# Side-chain swaps in a minibinder against an MqsA-type zinc finger protein

The binder covered a surface made up of the target's N-terminal loop, a second cysteine-bearing loop, neighbouring strands and one face of a helix. The target was a bacterial MqsA-type zinc finger domain-containing protein, and the 64-residue minibinder met it mainly through its third strand and a helix.

Target sequence: MKYIDEKCAVCGGQMIEKKVEKLLRGGKNMASVNVTAEVCLHCGERFYSPQIIERFEEIELELEREKTQNFQMVGHAFQIAF

Starting binder sequence: MKVEIRREGDIFIVKFFESPDSETPILMIEIPMSALEEDPDELREVIERWEERAERMIERVLGQ

All structures and effects on binding described here were computed rather than measured, and are at best reasonable guesses. Each mutant was made from and compared with the running best, initially the starting design.

## K15F/R56E

K15F/R56E was predicted to leave binding about the same and was not kept. Binder Lys15 had only grazed target Glu57, and phenylalanine found no consistent partner. On the binder helix, R56E replaced a salt bridge to target Glu6 with two nearby negative charges. Either that bridge mattered little, or new packing by binder Met28 and Ile29 offset its loss.

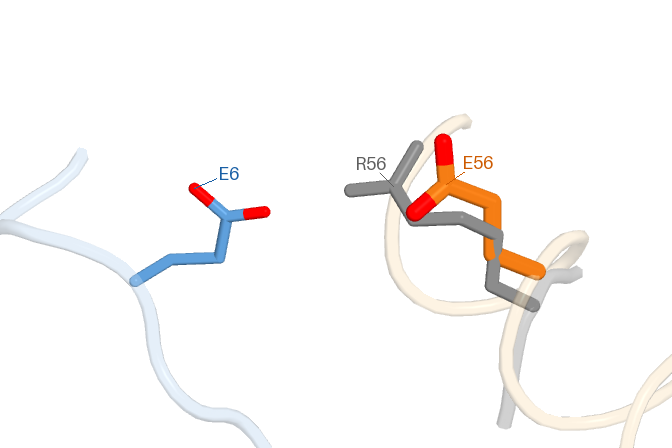
R56E beside target Glu6, with the old side chain in gray, the new one in orange and the target residue in blue. Here and below, any dashes link polar atoms that lie close in one sampled model; the text follows the consensus of the predictions, so the two can differ.

## L27Y/I31L

This pair was predicted to impair binding severely. In the binder's third strand, Leu27 had rested against target Phe47, while Ile31 had brushed target Val10 and Glu45. The mutant could not be placed reliably on the target, so no new contacts were available to explain the loss or assign it to one swap.

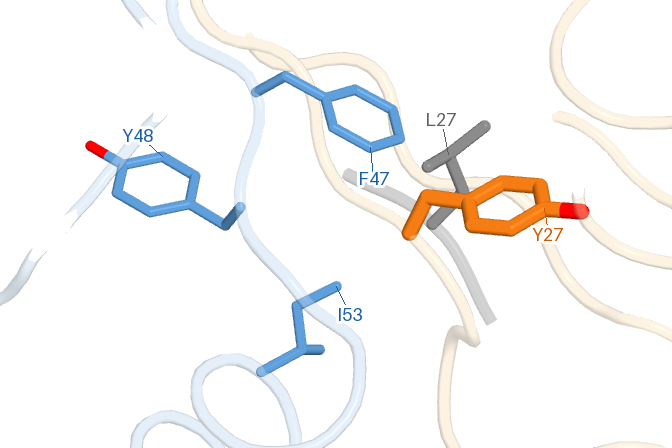
L27Y with target Phe47, Tyr48 and Ile53.

## E42P/R49V

Little change in binding was predicted for E42P/R49V, and the starting design remained the running best. Binder Glu42 had made only marginal contact with target Val10, which proline did not maintain. Binder Val49 still lay against target Ala9 but lacked the arginine's hydrogen bond to its backbone, suggesting that this bond was dispensable.

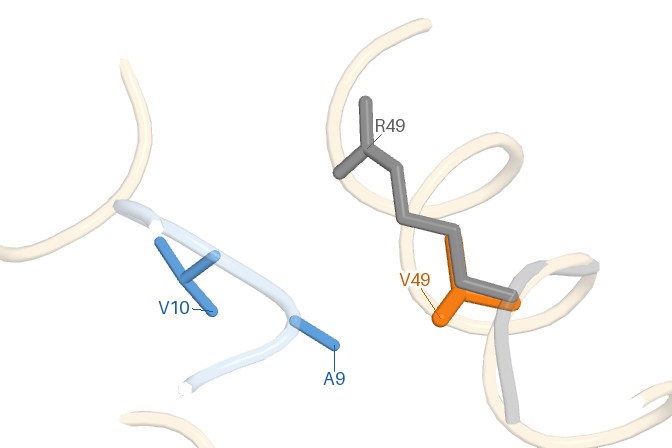
R49V with target Ala9 and Val10.

## R53L/R60A

Together, R53L and R60A were predicted to impair binding greatly. Binder Arg53 had lain against target Glu6 and Ala9, forming a salt bridge with Glu6 and a hydrogen bond to the backbone of target Lys7. Binder Arg60 had bonded to the backbone of target Tyr3. Leucine and alanine side chains cannot make these polar links, which may be why no dependable complex emerged.

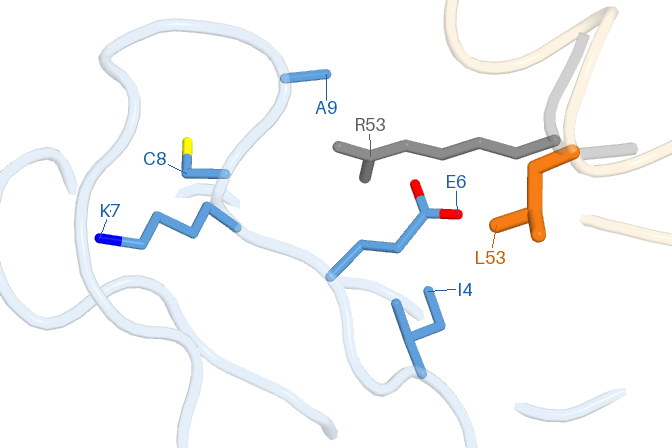
R53L with target Ile4, Glu6, Lys7, Cys8 and Ala9.

## E30D/E42R

E30D/E42R was predicted to improve binding and became the running best. In the binder's third strand, the shorter Asp30 kept the salt bridge to target Lys22, the backbone pairing with target Arg46 and the hydrogen bond to target Tyr48, but lost the salt bridge to Arg46. On the binder helix, Arg42 donated a hydrogen bond to the backbone of target Val10, which glutamate had hardly reached.

Elsewhere, binder Lys15 gained a salt bridge to target Glu60, and binder Met28 and Ile29 settled against target Phe56 and Glu45, respectively. Neither swap could be credited alone, and both were carried forward.

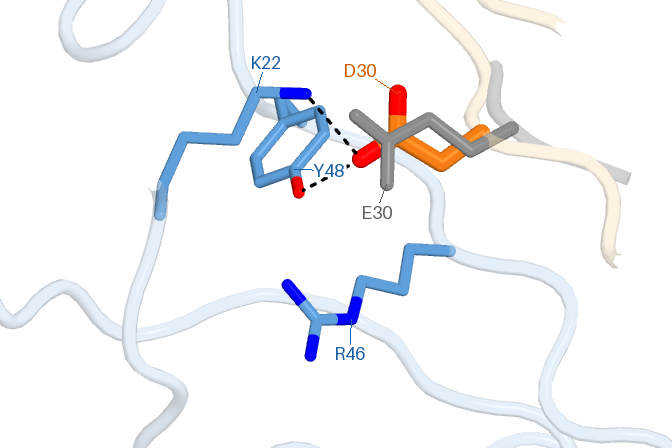
E30D with target Lys22, Arg46 and Tyr48.

## W50Y

The single swap W50Y was predicted to impair binding. From the binder helix, Trp50 had spanned target Ile4, Ala9, Glu45 and Phe47 and hydrogen-bonded to Glu45. Tyrosine kept that bond and added one to the Ala9 backbone, but no longer reached Ile4. The broader indole ring was probably worth more than the extra hydrogen bond.

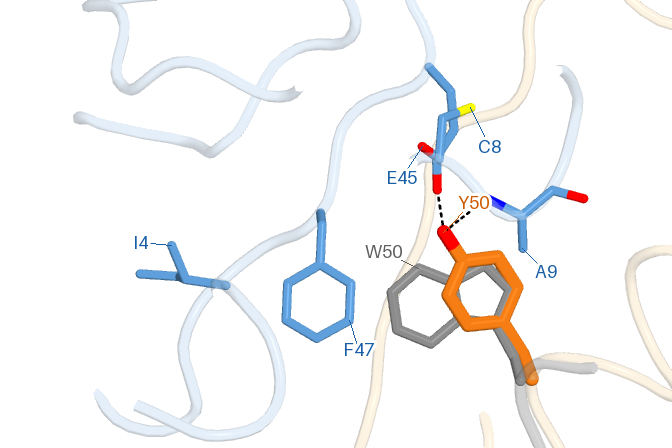
W50Y with target Ile4, Cys8, Ala9, Glu45 and Phe47.

## L27M/I31Y

A large impairment of binding was predicted for L27M/I31Y. Binder Met27 kept leucine's contact with target Phe47, and binder Tyr31 engaged target Val10 more fully than isoleucine had. However, binder Trp50 lost target Ile4 and Phe47, and binder Val46 lost target Ala9. Added bulk on the strand may have displaced the binder helix, although the swaps were not tested separately.

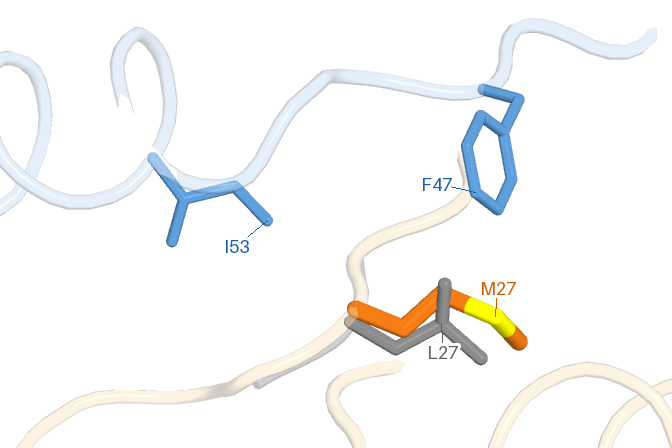
L27M with target Phe47 and Ile53.

## R49W

R49W was predicted to impair binding. The new tryptophan lay against target Glu6 and Ala9 without the arginine's hydrogen bond to the Ala9 backbone. Valine had lost that bond at little apparent cost, so crowding was the likelier cause. Consistent with this, binder Arg53, one helical turn away, lost its bond to target Lys7 and its contact with Ala9.

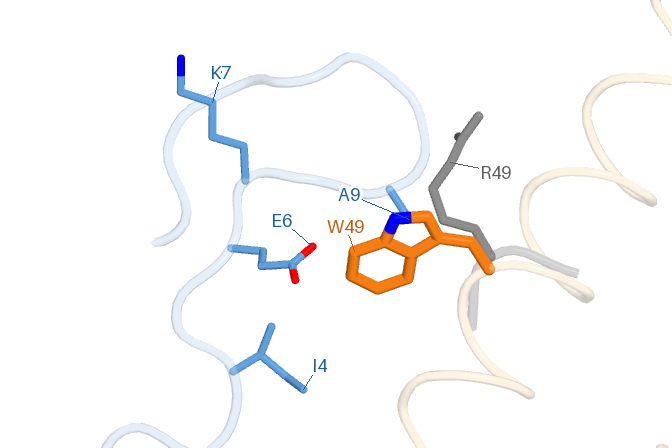
R49W with target Ile4, Glu6, Lys7 and Ala9.

## L27M/D30N

Combining L27M with D30N was predicted to impair binding. Binder Met27 again preserved the contact with target Phe47. Binder Asn30 retained the links to target Arg46 and Tyr48, but the neutral amide could not form the salt bridge to target Lys22. The bridge from binder Lys15 to target Glu60 also disappeared. Lost charge pairing was a plausible cause, though methionine may have contributed.

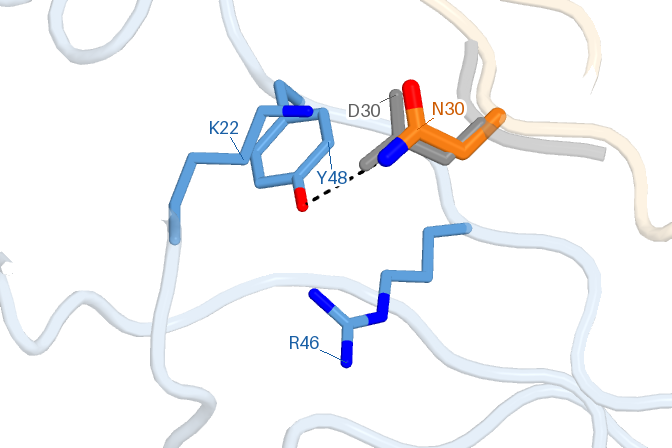
D30N with target Lys22, Arg46 and Tyr48.

## P32Q

Predicted binding was essentially unchanged by P32Q, which was not carried forward. At the end of the binder's third strand, glutamine sat against target Gly44 as proline had, suggesting that this contact did not require the proline ring.

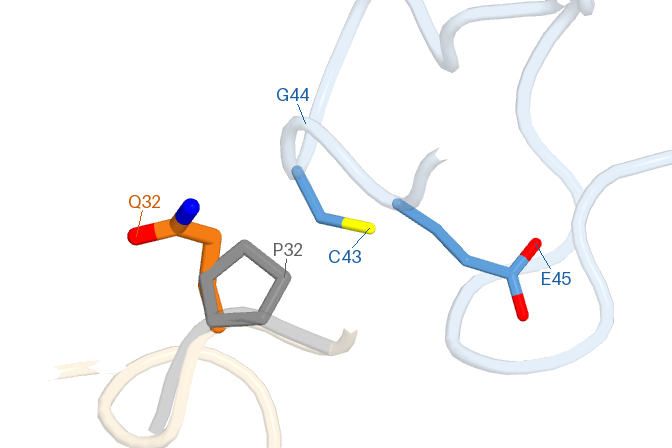
P32Q with target Cys43, Gly44 and Glu45.

## I29A/W50Y

The I29A/W50Y swaps were predicted to impair binding. Binder Ile29 had leaned on target Glu45 and Phe47, which alanine scarcely reached, and binder Tyr50 again fell short of target Ile4. Both swaps removed nonpolar surface near Phe47. Because W50Y alone was already unfavourable, the cost of I29A remained uncertain.

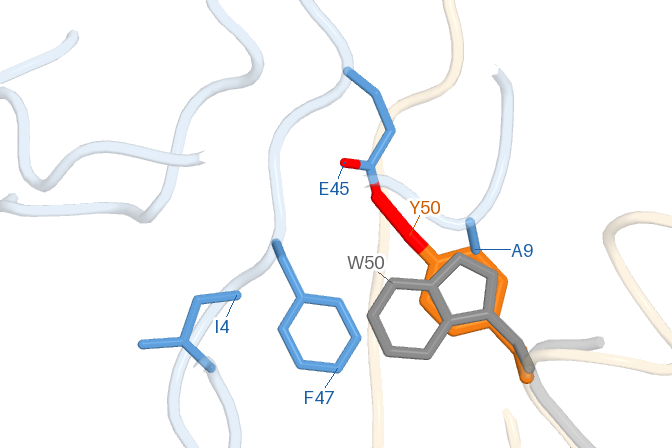
W50Y with target Ile4, Ala9, Glu45 and Phe47.

## I11L/P32L

Binding was predicted to be impaired by I11L/P32L. In the binder's second strand, position 11 lost a faint contact with target Lys22. Binder Leu32 left target Gly44 and only skimmed target Cys43. Proline and glutamine had both kept the Gly44 contact, so its loss may have mattered, but an effect of I11L could not be excluded.

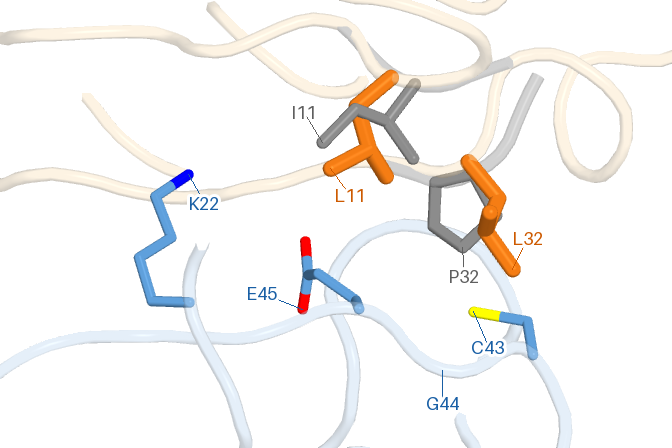
P32L and I11L with target Lys22, Cys43, Gly44 and Glu45.

## A35I

On its own, A35I was predicted to impair binding sharply. Ala35, in a binder loop, had sat against target Cys43. Isoleucine kept that contact and added target Val10, so the contacts did not explain the result. A branched side chain may have been too bulky for this spot.

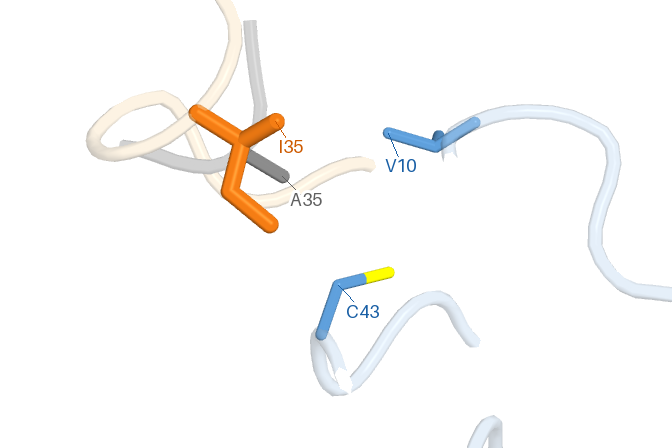
A35I with target Val10 and Cys43.

## V46E/R49P

V46E/R49P was predicted to impair binding heavily. Binder Val46 had covered target Ala9 and Val10, whereas glutamate kept only Val10 and brought a negative charge near target Glu45. Binder Pro49 lost the arginine's hold on Ala9, and binder Trp50 withdrew from target Ile4. Charge repulsion and distortion of the helix by proline could both have contributed.

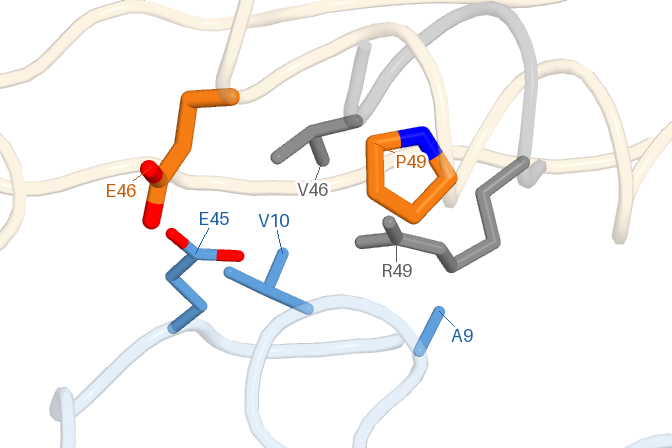
V46E and R49P with target Ala9, Val10 and Glu45.

## P25Y

The P25Y swap was predicted to improve binding, and it joined E30D/E42R in the running best. Pro25, in the loop before the binder's third strand, had touched Ile53 and Glu57 on the target helix. Tyrosine kept both, extended to target Glu60 and hydrogen-bonded to it, while its backbone bonded to Glu57. A ring with a polar tip plausibly suited this partly nonpolar, partly acidic face.

Binder Thr24 also gained contact with target Glu57, and binder Met57 with target Phe47. Binder Met28 picked up target Lys22 but lost target Ile53 and its backbone pairing with target Tyr48, losses that the gains apparently outweighed.

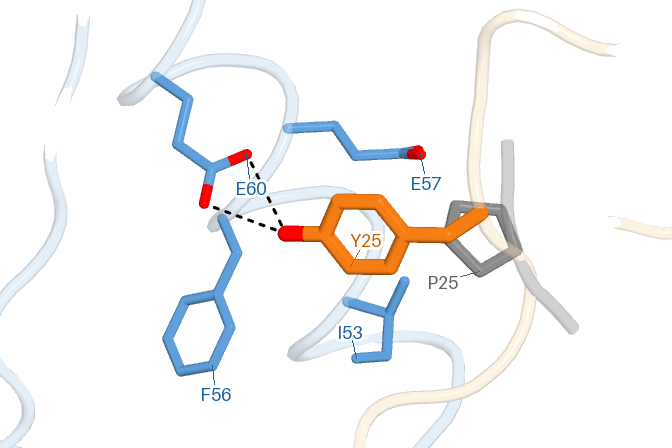
P25Y with target Ile53, Phe56, Glu57 and Glu60.

## V46A/W50Y

For V46A/W50Y, the predicted impairment of binding was large. Binder Ala46 kept target Val10 but lost target Ala9, and binder Tyr50 once more missed target Ile4. The drop exceeded that of W50Y alone in the earlier background, suggesting that shrinking both helix residues compounded the loss of packing on the target's N-terminal loop.

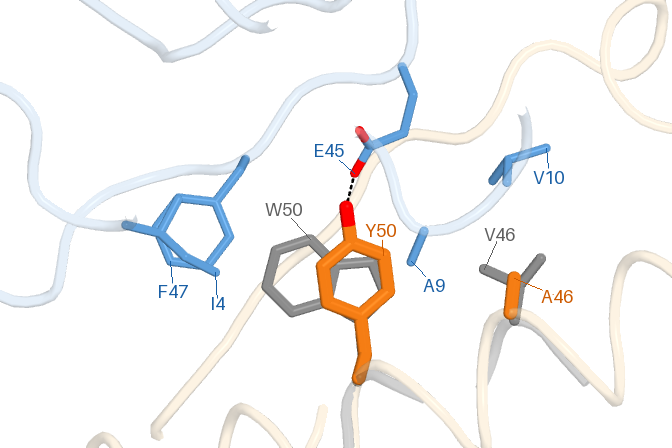
W50Y and V46A with target Ile4, Ala9, Val10, Glu45 and Phe47.

## E8D

E8D was predicted to make little difference to binding and was not kept. Glu8, in the binder's first strand, had paired with target Lys22 at the start but with target Arg25 in the running best. Aspartate preserved the Arg25 salt bridge, so either length of acid appeared to serve.

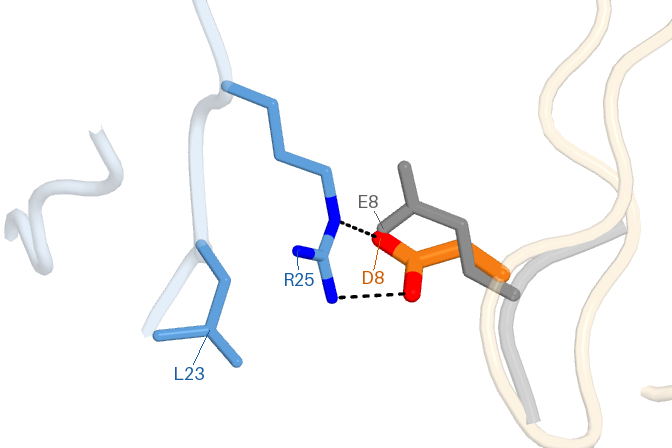
E8D with target Leu23 and Arg25.

## M28R/R56E

M28R/R56E was predicted to impair binding severely. Binder Met28 had nestled against target Lys22, Tyr48 and Phe56, and binder Arg56 had paired with target Glu6. The mutant yielded no trustworthy bound arrangement. Since R56E had been tolerated alongside K15F, the likelier cause was a positive charge forced among aromatic rings and next to Lys22, although M28R was never tested alone.

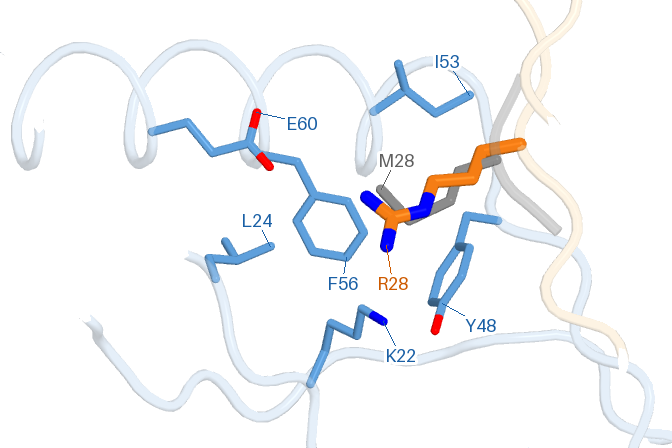
M28R with target Lys22, Leu24, Tyr48, Ile53, Phe56 and Glu60.

## The P25Y/E30D/E42R design

The best design overall carried P25Y/E30D/E42R. These swaps were predicted to improve binding over the starting design, and the interface was modelled with confidence.

Final binder sequence: MKVEIRREGDIFIVKFFESPDSETYILMIDIPMSALEEDPDRLREVIERWEERAERMIERVLGQ

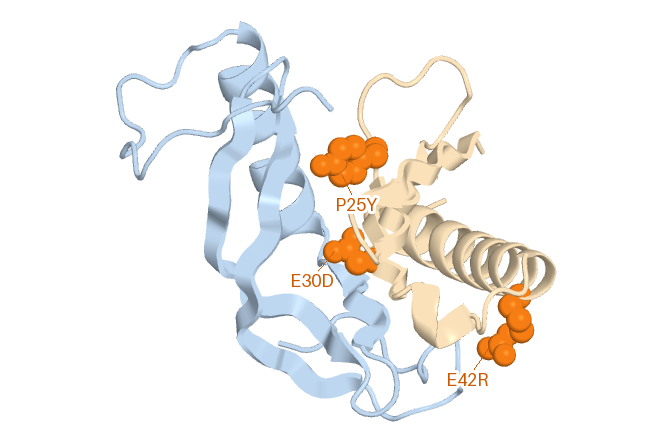
The whole final complex, with the target in pale blue, the binder in pale orange and the side chains changed by P25Y/E30D/E42R as orange spheres.

Along the target's exposed strand, the predictions favoured a binder strand with nonpolar Leu27, Met28 and Ile29 around target Phe47, Tyr48 and Phe56, followed by an acid at position 30 to pair with target Lys22. Facing the target helix, they favoured tyrosine at binder position 25, where it could both pack and hydrogen-bond.

Against the target's N-terminal loop, they favoured a binder helix with nonpolar Val46, the broad ring of Trp50 and arginines able to bond to the loop backbone. The evidence for those arginines came only from paired swaps: Arg42 arrived with Asp30, and Arg53 was removed with Arg60. Binder positions 8, 32, 49 and 56 were more forgiving, each accepting a substitute in at least one mutant.

The clearest things to avoid in the binder were a smaller ring at position 50, isoleucine at 35 and tryptophan at 49. Less directly, the predictions for paired swaps argued against tyrosine at 27 or 31, a positive charge at 28, a neutral residue at 30, a smaller or acidic residue at 46, and proline in mid-helix at 49.